Interviewer: The target is D-aminoacyl-tRNA deacylase from Francisella tularensis subsp. tularensis: MLSIIQRVNCAKVVVDNQKVADINKGILALVCVEKEDTQQNFEKMADKIIKYRIFEDDAGKMNLSLVDIDAEIILVPQFTLAADTKKGNRPSFSSGCPPEIAKEKFKEFENIFRRKYNKVQTGIFGADMKVSLTNDGPVTFSFKI

The starting design is an 87-residue minibinder: GKLGKGEKEYKVTLKSWEELAKFLNSLYLLAKEEKKKNPELKKLFILVTLEENGIRTIYNIIVKVPPEINDRTYEMEIREVGAEPNQ

Modelled complex:
Amino acid sequence: MLSIIQRVNCAKVVVDNQKVADINKGILALVCVEKEDTQQNFEKMADKIIKYRIFEDDAGKMNLSLVDIDAEIILVPQFTLAADTKKGNRPSFSSGCPPEIAKEKFKEFENIFRRKYNKVQTGIFGADMKVSLTNDGPVTFSFKI
Amino acid sequence: GKLGKGEKEYKVTLKSWEELAKFLNSLYLLAKEEKKKNPELKKLFILVTLEENGIRTIYNIIVKVPPEINDRTYEMEIREVGAEPNQ
Repeated sequence: MLSIIQRVNCAKVVVDNQKVADINKGILALVCVEKEDTQQNFEKMADKIIKYRIFEDDAGKMNLSLVDIDAEIILVPQFTLAADTKKGNRPSFSSGCPPEIAKEKFKEFENIFRRKYNKVQTGIFGADMKVSLTNDGPVTFSFKI
Repeated sequence: GKLGKGEKEYKVTLKSWEELAKFLNSLYLLAKEEKKKNPELKKLFILVTLEENGIRTIYNIIVKVPPEINDRTYEMEIREVGAEPNQ
């Protein structure tokens, strides 16, 4: 499972001119499920994102996590990033996770994430999403689990 | 397209999601450099082509260039506009 997280002062997702997600200070997460992802991959990724020390404390040091500051997160599903990034040595055999399977896996990941953290919003899998954000930093990390 | 005086267009090809993360993290430096060249710059339009694992994905990114580029904050918009098998 893959993710890119960005520290934000605000972010939103718009589909068909309607906001489907809207947060203030927090994390914008681009998430990509992979064909071989299990519940364990999703639990590890959720824990990684929630506990990662990406926010500054009063001394200006990145010592605080999403849970420490009780901030918001948007999970934005990216099905095209699901293509065979873990291995990458078999050209043309792996065109990524089939869209219906990726949609189901993203829903499973969302459900797991919501069991661990309550201030969660999401994009819409497969929609034409307009993602806008104000970076804070910038601070951007990628995770592969 | 219809680029105004305060607008600039970029095209980049990336080969992995790791390269995409690094690129996203570097966008404020790109905006800073372009602002030096054009003090009236307000927006960057960036077409990202990601070619990984036999798939071509296209992102439109808009960076709003702040009046004072020394700020640690900047606004961006990201839109996935297509995905296709590599030709």

How does it sit?

Designer: Its fourth strand pairs with a target strand, the backbones of binder Tyr74, Met76 and Ile78 hydrogen bonding to target Asn135, Leu133 and Val131. Its first helix lies across target Leu2, Ile4, Pro138 and Thr140. These structures, and the effect of every replacement, are computed predictions rather than measurements.

Interviewer: The start is our current lead. Would glycine in place of Ile55, in the binder's third strand, change binding?

Designer: Yes, it is predicted to be far weaker. Ile55 only grazes target Gly96, but glycine holds no lasting contact and the binder sits differently. Glycine's flexibility may unsettle the strand.

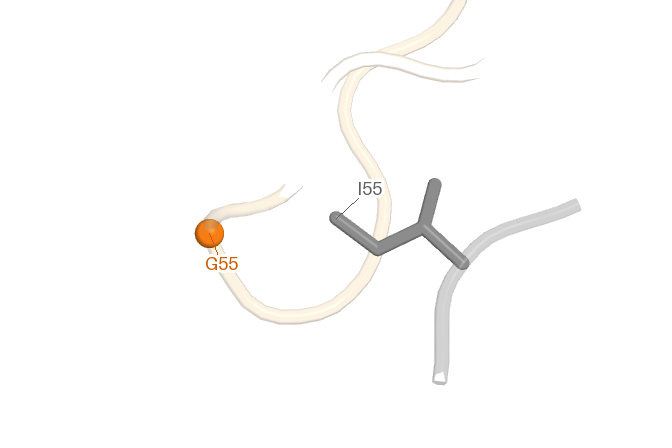
Glycine in place of Ile55, with the old binder laid onto the new pose: old is gray, new is orange, and target residues, blue elsewhere, are too distant to draw. These views use one predicted model apiece and draw its polar contacts as dashes; the text goes by what most predictions agree on, which may be fewer bonds.

Interviewer: Valine in place of Leu20, in the first helix, makes a better binder. Agree or disagree?

Designer: Disagree; predicted binding is about equal. Both rest against target Ile4, so the shorter hydrophobic side chain seems sufficient.

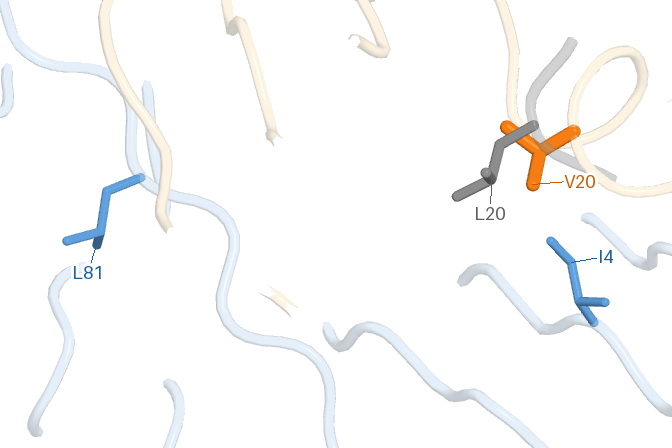
Valine in place of Leu20, with target Ile4 and Leu81.

Interviewer: Assume glutamine in place of Tyr59 and isoleucine in place of Glu77, in the third and fourth strands. Is binding predicted to drop?

Designer: No, it is predicted to stay level. Gln59 hydrogen bonds to target Gln78, which tyrosine only brushes. Ile77 still lies against target Lys130 but cannot form glutamate's salt bridge. The changes may offset each other, or both may matter little.

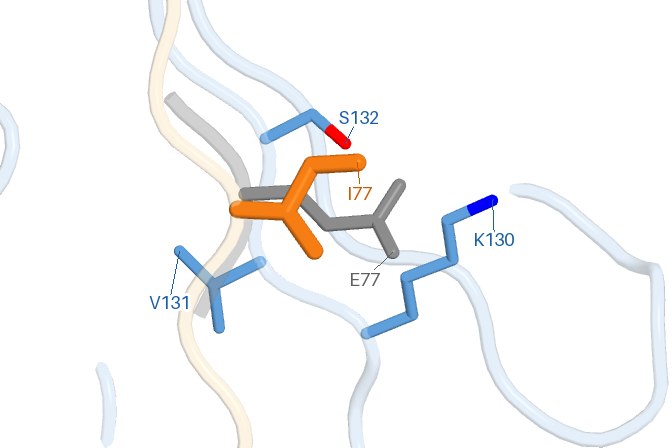
Isoleucine in place of Glu77, with target Lys130, Val131 and Ser132.

Interviewer: Would valine in place of Asn25, with methionine in place of Leu50, be a gain or a loss?

Designer: Neither, in the prediction. On the first helix, Val25 stays against target Thr140 while giving up asparagine's hydrogen bonds to it, so packing may be enough here. Binder position 50, in the second strand, has no stable contact either way.

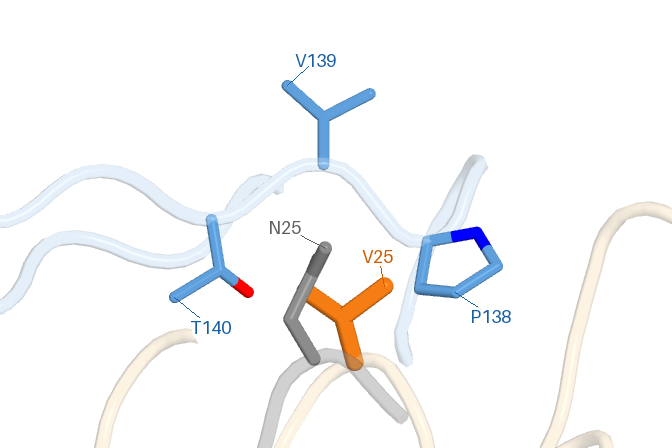
Valine in place of Asn25, with target Pro138, Val139 and Thr140.

Interviewer: Does aspartate in place of Asn53 retain, exceed or fall short of the current lead's binding?

Designer: It is expected to retain it. This loop asparagine only skims target Ser94 and Ser95, and aspartate finds no regular partner, so little seems at stake.

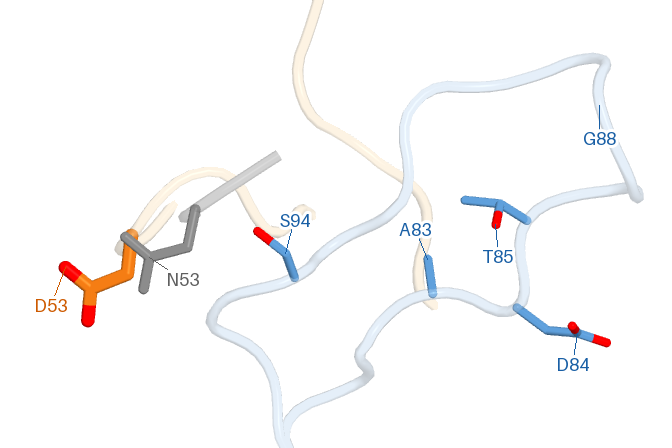
Aspartate in place of Asn53, with target Ala83, Asp84, Thr85 and Ser94.

Interviewer: Would alanine in place of Leu24 and glutamine in place of Arg79 leave binding any different?

Designer: No, essentially no different as modelled. Ala24 in the helix settles against target Thr140, whereas leucine makes only glancing contacts. On the fourth strand, Gln79 trades a salt bridge with target Asp128 for a hydrogen bond, suggesting that a neutral polar partner serves there.

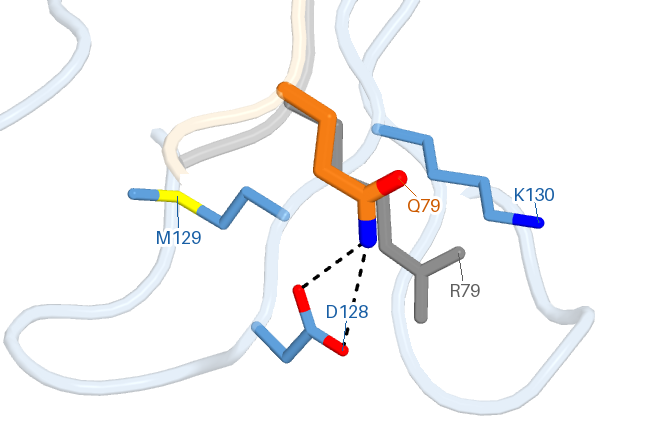
Glutamine in place of Arg79, with target Asp128, Met129 and Lys130.

Interviewer: Suppose I claim that lysine in place of Leu20, with valine in place of Ile78, binds better.

Designer: I disagree; the prediction is about the same. Lys20 still leans on target Ile4, probably through its hydrocarbon stem. Val78 keeps the strand's backbone hydrogen bond with target Val131, which requires no particular side chain.

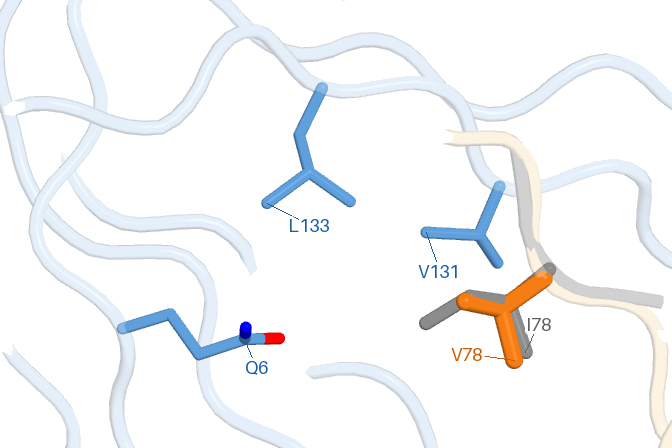
Valine in place of Ile78, with target Gln6, Val131 and Leu133.

Interviewer: With leucine in place of Trp17 and glycine in place of Asn53, should binding drop?

Designer: No, it is predicted to hold. Leu17 in the helix covers target Leu2 and Ile4 as tryptophan does, so a ring seems unnecessary for that contact. Gly53 stays on the fringe. Nearby in the helix, binder Leu24 gains target Thr140 while binder Ala21 loses target Ile4.

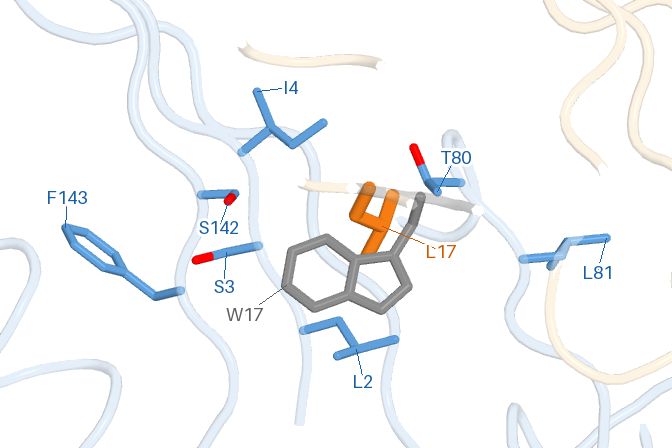
Leucine in place of Trp17, with target Leu2, Ser3 and Ile4.

Interviewer: The start is still the current lead. Is valine in place of Tyr74 a gain or a loss?

Designer: A large predicted gain, and this variant becomes the current lead. Val74 keeps the backbone hydrogen bond with target Asn135 but loses the ring's packing against that residue and target Pro138. Those contacts don't explain the gain. Possibly valine, whose branched shape favors strands, lets the fourth strand seat better.

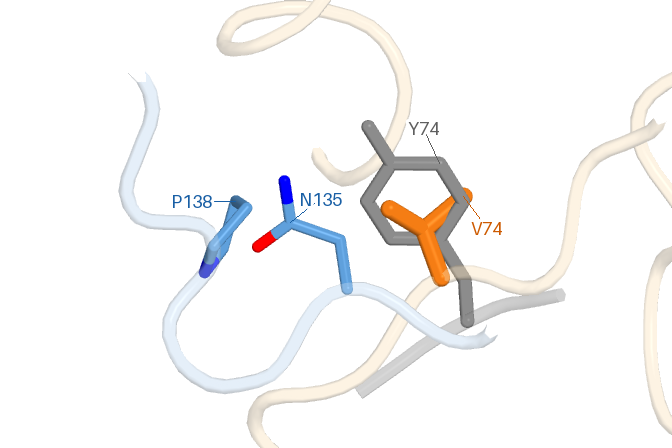
Valine in place of Tyr74, with target Asn135 and Pro138.

Interviewer: With Val74 carried forward, does asparagine in place of Glu18 match, exceed or fall short of the current lead?

Designer: It matches it in predicted binding. From the helix, Asn18 hydrogen bonds to target Ser142, which glutamate hardly reaches. Such a bond may do little more than replace one with water.

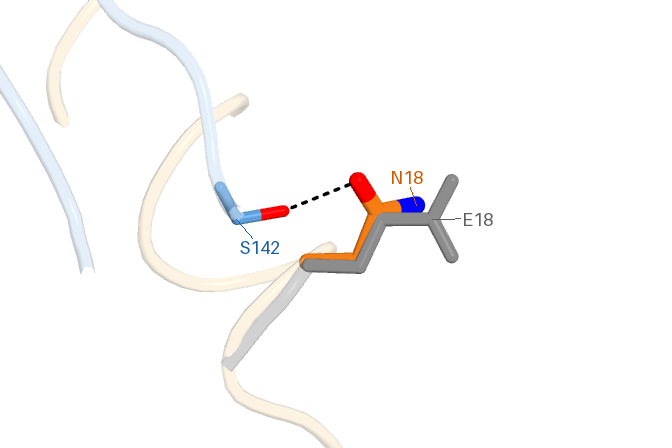
Asparagine in place of Glu18, with target Ser142.

Interviewer: Would leucine in place of Glu75, in the fourth strand, alter binding?

Designer: Yes, it is predicted to weaken. Leucine presses against target Thr134, which glutamate only brushes, while binder Ala21 loses target Ser142. The extra packing brings no net benefit, perhaps because a bulky hydrophobic group suits this polar neighbor poorly.

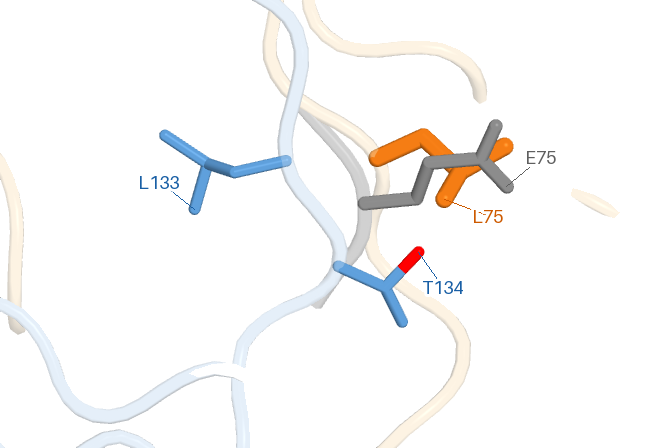
Leucine in place of Glu75, with target Leu133 and Thr134.

Interviewer: Phenylalanine in place of Trp17, with glutamate in place of Asn25, improves on the current lead. Do you agree?

Designer: No, it is predicted to bind worse. Phe17 keeps target Leu2, Ser3, Ile4 and Cys32 but loses target Leu30, Val31 and Gln78, which tryptophan reaches in the current lead. Glu25 still bonds to the backbone of target Thr140, but loses the bonds to its side chain and to the backbone of target Val139. Unlike asparagine's amide, a carboxylate cannot donate hydrogen bonds, though either replacement could be responsible.

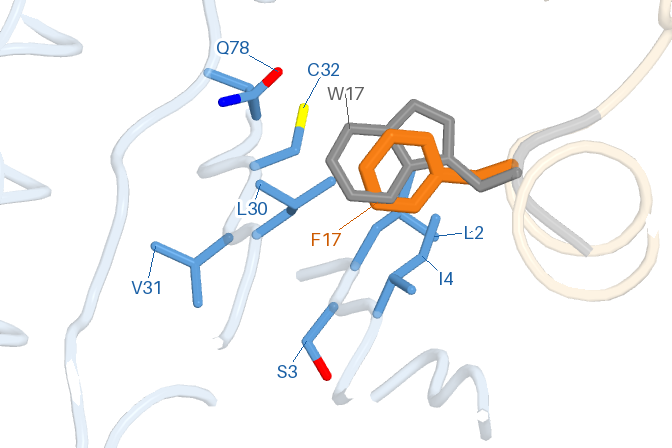
Phenylalanine in place of Trp17, with target Leu2, Ile4, Leu30, Cys32 and Gln78.

Interviewer: Assume tyrosine in place of Asn53 and isoleucine in place of Arg72, both in loops. Does predicted binding drop?

Designer: Yes, it is predicted to drop sharply. Arg72, despite lying near the target's positive Arg7, forms salt bridges with target Glu56 and Asp136 and a backbone hydrogen bond with target Gly137. Isoleucine loses them all. Tyr53 bonds to target Lys144, replacing a backbone bond to target Ser95. I suspect the missing arginine, but the pair cannot separate the effects.

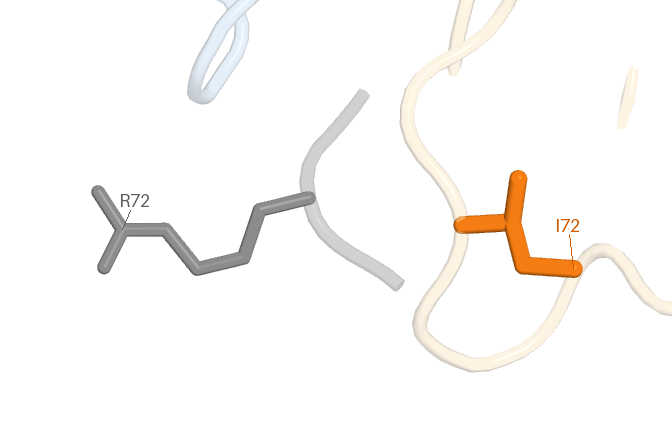
Isoleucine in place of Arg72, with the old binder laid onto the new pose and no target residue near enough to draw.

Interviewer: Would methionine in place of Arg72, alone, be a gain or a loss?

Designer: A predicted loss. Methionine lies against target Pro138 and its backbone bonds to target Asn135, but the salt bridges and the bond with target Gly137 are gone. Hydrophobic packing seems a poor substitute for arginine's polar contacts.

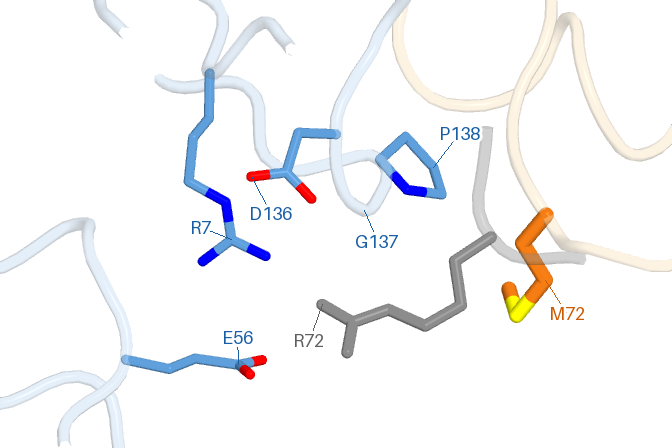
Methionine in place of Arg72, with target Arg7, Glu56, Asp136, Gly137 and Pro138.

Interviewer: Does serine in place of Glu75 retain, exceed or fall short of the current lead's binding?

Designer: It retains it, as computed. Small, polar serine hydrogen bonds to target Thr134, which glutamate scarcely meets. Meanwhile binder Arg72 loses its salt bridges, escapes the like charge of target Arg7 and rests on target Pro138. So the bridges alone may not account for arginine's value.

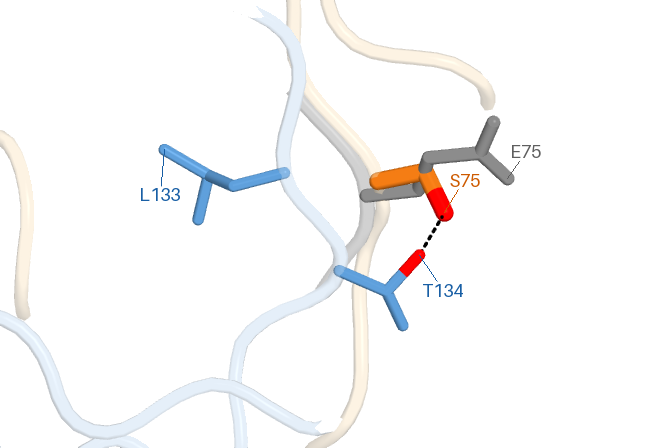
Serine in place of Glu75, with target Leu133 and Thr134.

Interviewer: Would glutamine in place of both Asn25 and Met76 make any difference?

Designer: Yes, predicted binding is far weaker, and the pose changes. Gln25 merely grazes target Thr140, without asparagine's hydrogen bonds. Gln76 loses both the backbone pairing and the hydrophobic packing that methionine has with target Leu133. Helix and strand are disturbed together, so neither replacement takes the blame alone.

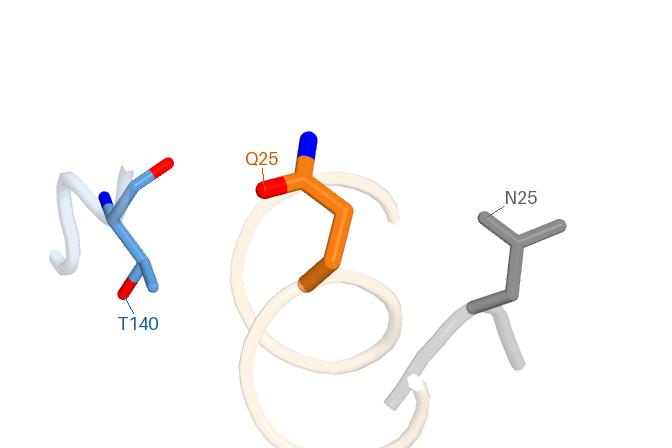
Glutamine in place of Asn25, with target Thr140 and the old binder laid onto the new pose.

Interviewer: Tyrosine in place of Trp17, with leucine in place of Tyr28, makes a better binder. Agree or disagree?

Designer: Agree; it is predicted to bind better, and both replacements join Val74 in the current lead. Tyr17 covers target Leu2, Ser3, Ile4 and Cys32, a smaller patch than tryptophan's. Farther along the helix, Leu28 keeps the contact with target Pro138. Binder Leu24 gains target Thr140, while binder Ala21 leaves target Ile4 and Ser142. Smaller side chains may let the helix settle differently, but phenylalanine covers that same patch in a weaker variant, and neither replacement can be credited separately.

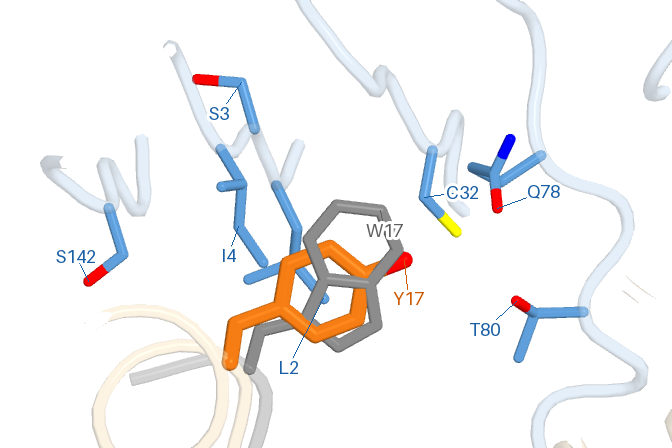
Tyrosine in place of Trp17, with target Leu2, Ser3, Ile4 and Cys32.

Interviewer: Assume lysine in place of Thr73 and leucine in place of Glu80, both in the fourth strand. Is binding expected to fall?

Designer: No, it is expected to stay level. Lys73 lies against target Thr134 as threonine does. Leu80 keeps the packing with target Phe79 but loses glutamate's hydrogen bond to its backbone, which appears dispensable in this pair.

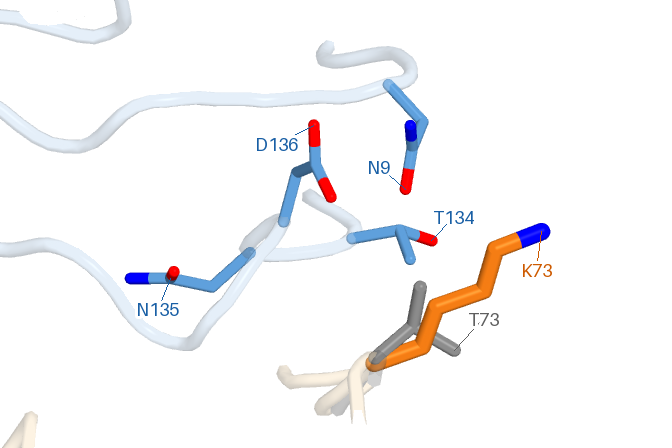
Lysine in place of Thr73, with target Asn9, Thr134, Asn135 and Asp136.

Interviewer: Which variant ranks best overall?

Designer: The one with Tyr17, Leu28 and Val74. Its modelled interface is confident, and it is predicted to bind far better than the start. Its sequence is: GKLGKGEKEYKVTLKSYEELAKFLNSLLLLAKEEKKKNPELKKLFILVTLEENGIRTIYNIIVKVPPEINDRTVEMEIREVGAEPNQ

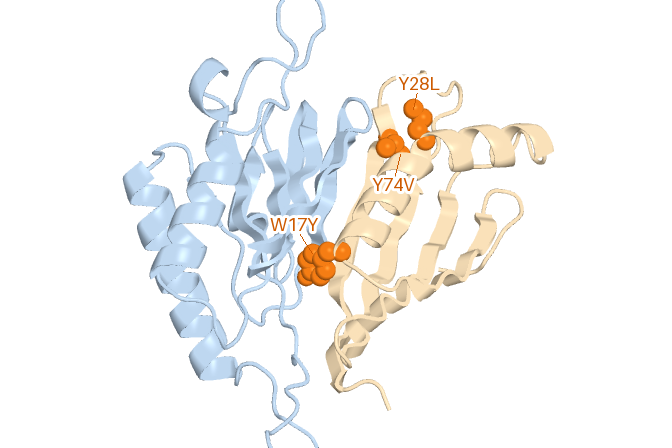
The whole final complex, with the target pale blue, the binder pale orange and the side chains that differ from the start as orange spheres.

Interviewer: What does this target want from a binder?

Designer: The predictions favor a strand whose positions 74, 76 and 78 pair with the backbone of target Asn135, Leu133 and Val131. Valine rather than tyrosine at 74 is the clearest single advantage. They also favor keeping the binder's hydrophobic Met76 against target Leu133, its Arg72 beside target Gly137 and the nearby acids, and its Ile55, which in the best variant rests on target Thr80, Leu81 and Ala82.

On the binder's helix, they favor tyrosine at 17 over target Leu2 and Ile4, together with leucine at 28 on target Pro138. Position 20 supplies a hydrocarbon surface for target Ile4, and position 25 suits a compact residue against target Thr140, such as asparagine or valine.

They disfavor glycine at binder position 55, leucine at 75 and hydrophobic substitutes for Arg72. Longer polar residues at 25 and glutamine at 76 also look risky, though that evidence comes only from paired replacements. An extra hydrogen bond at the edge of the interface brings no predicted gain by itself.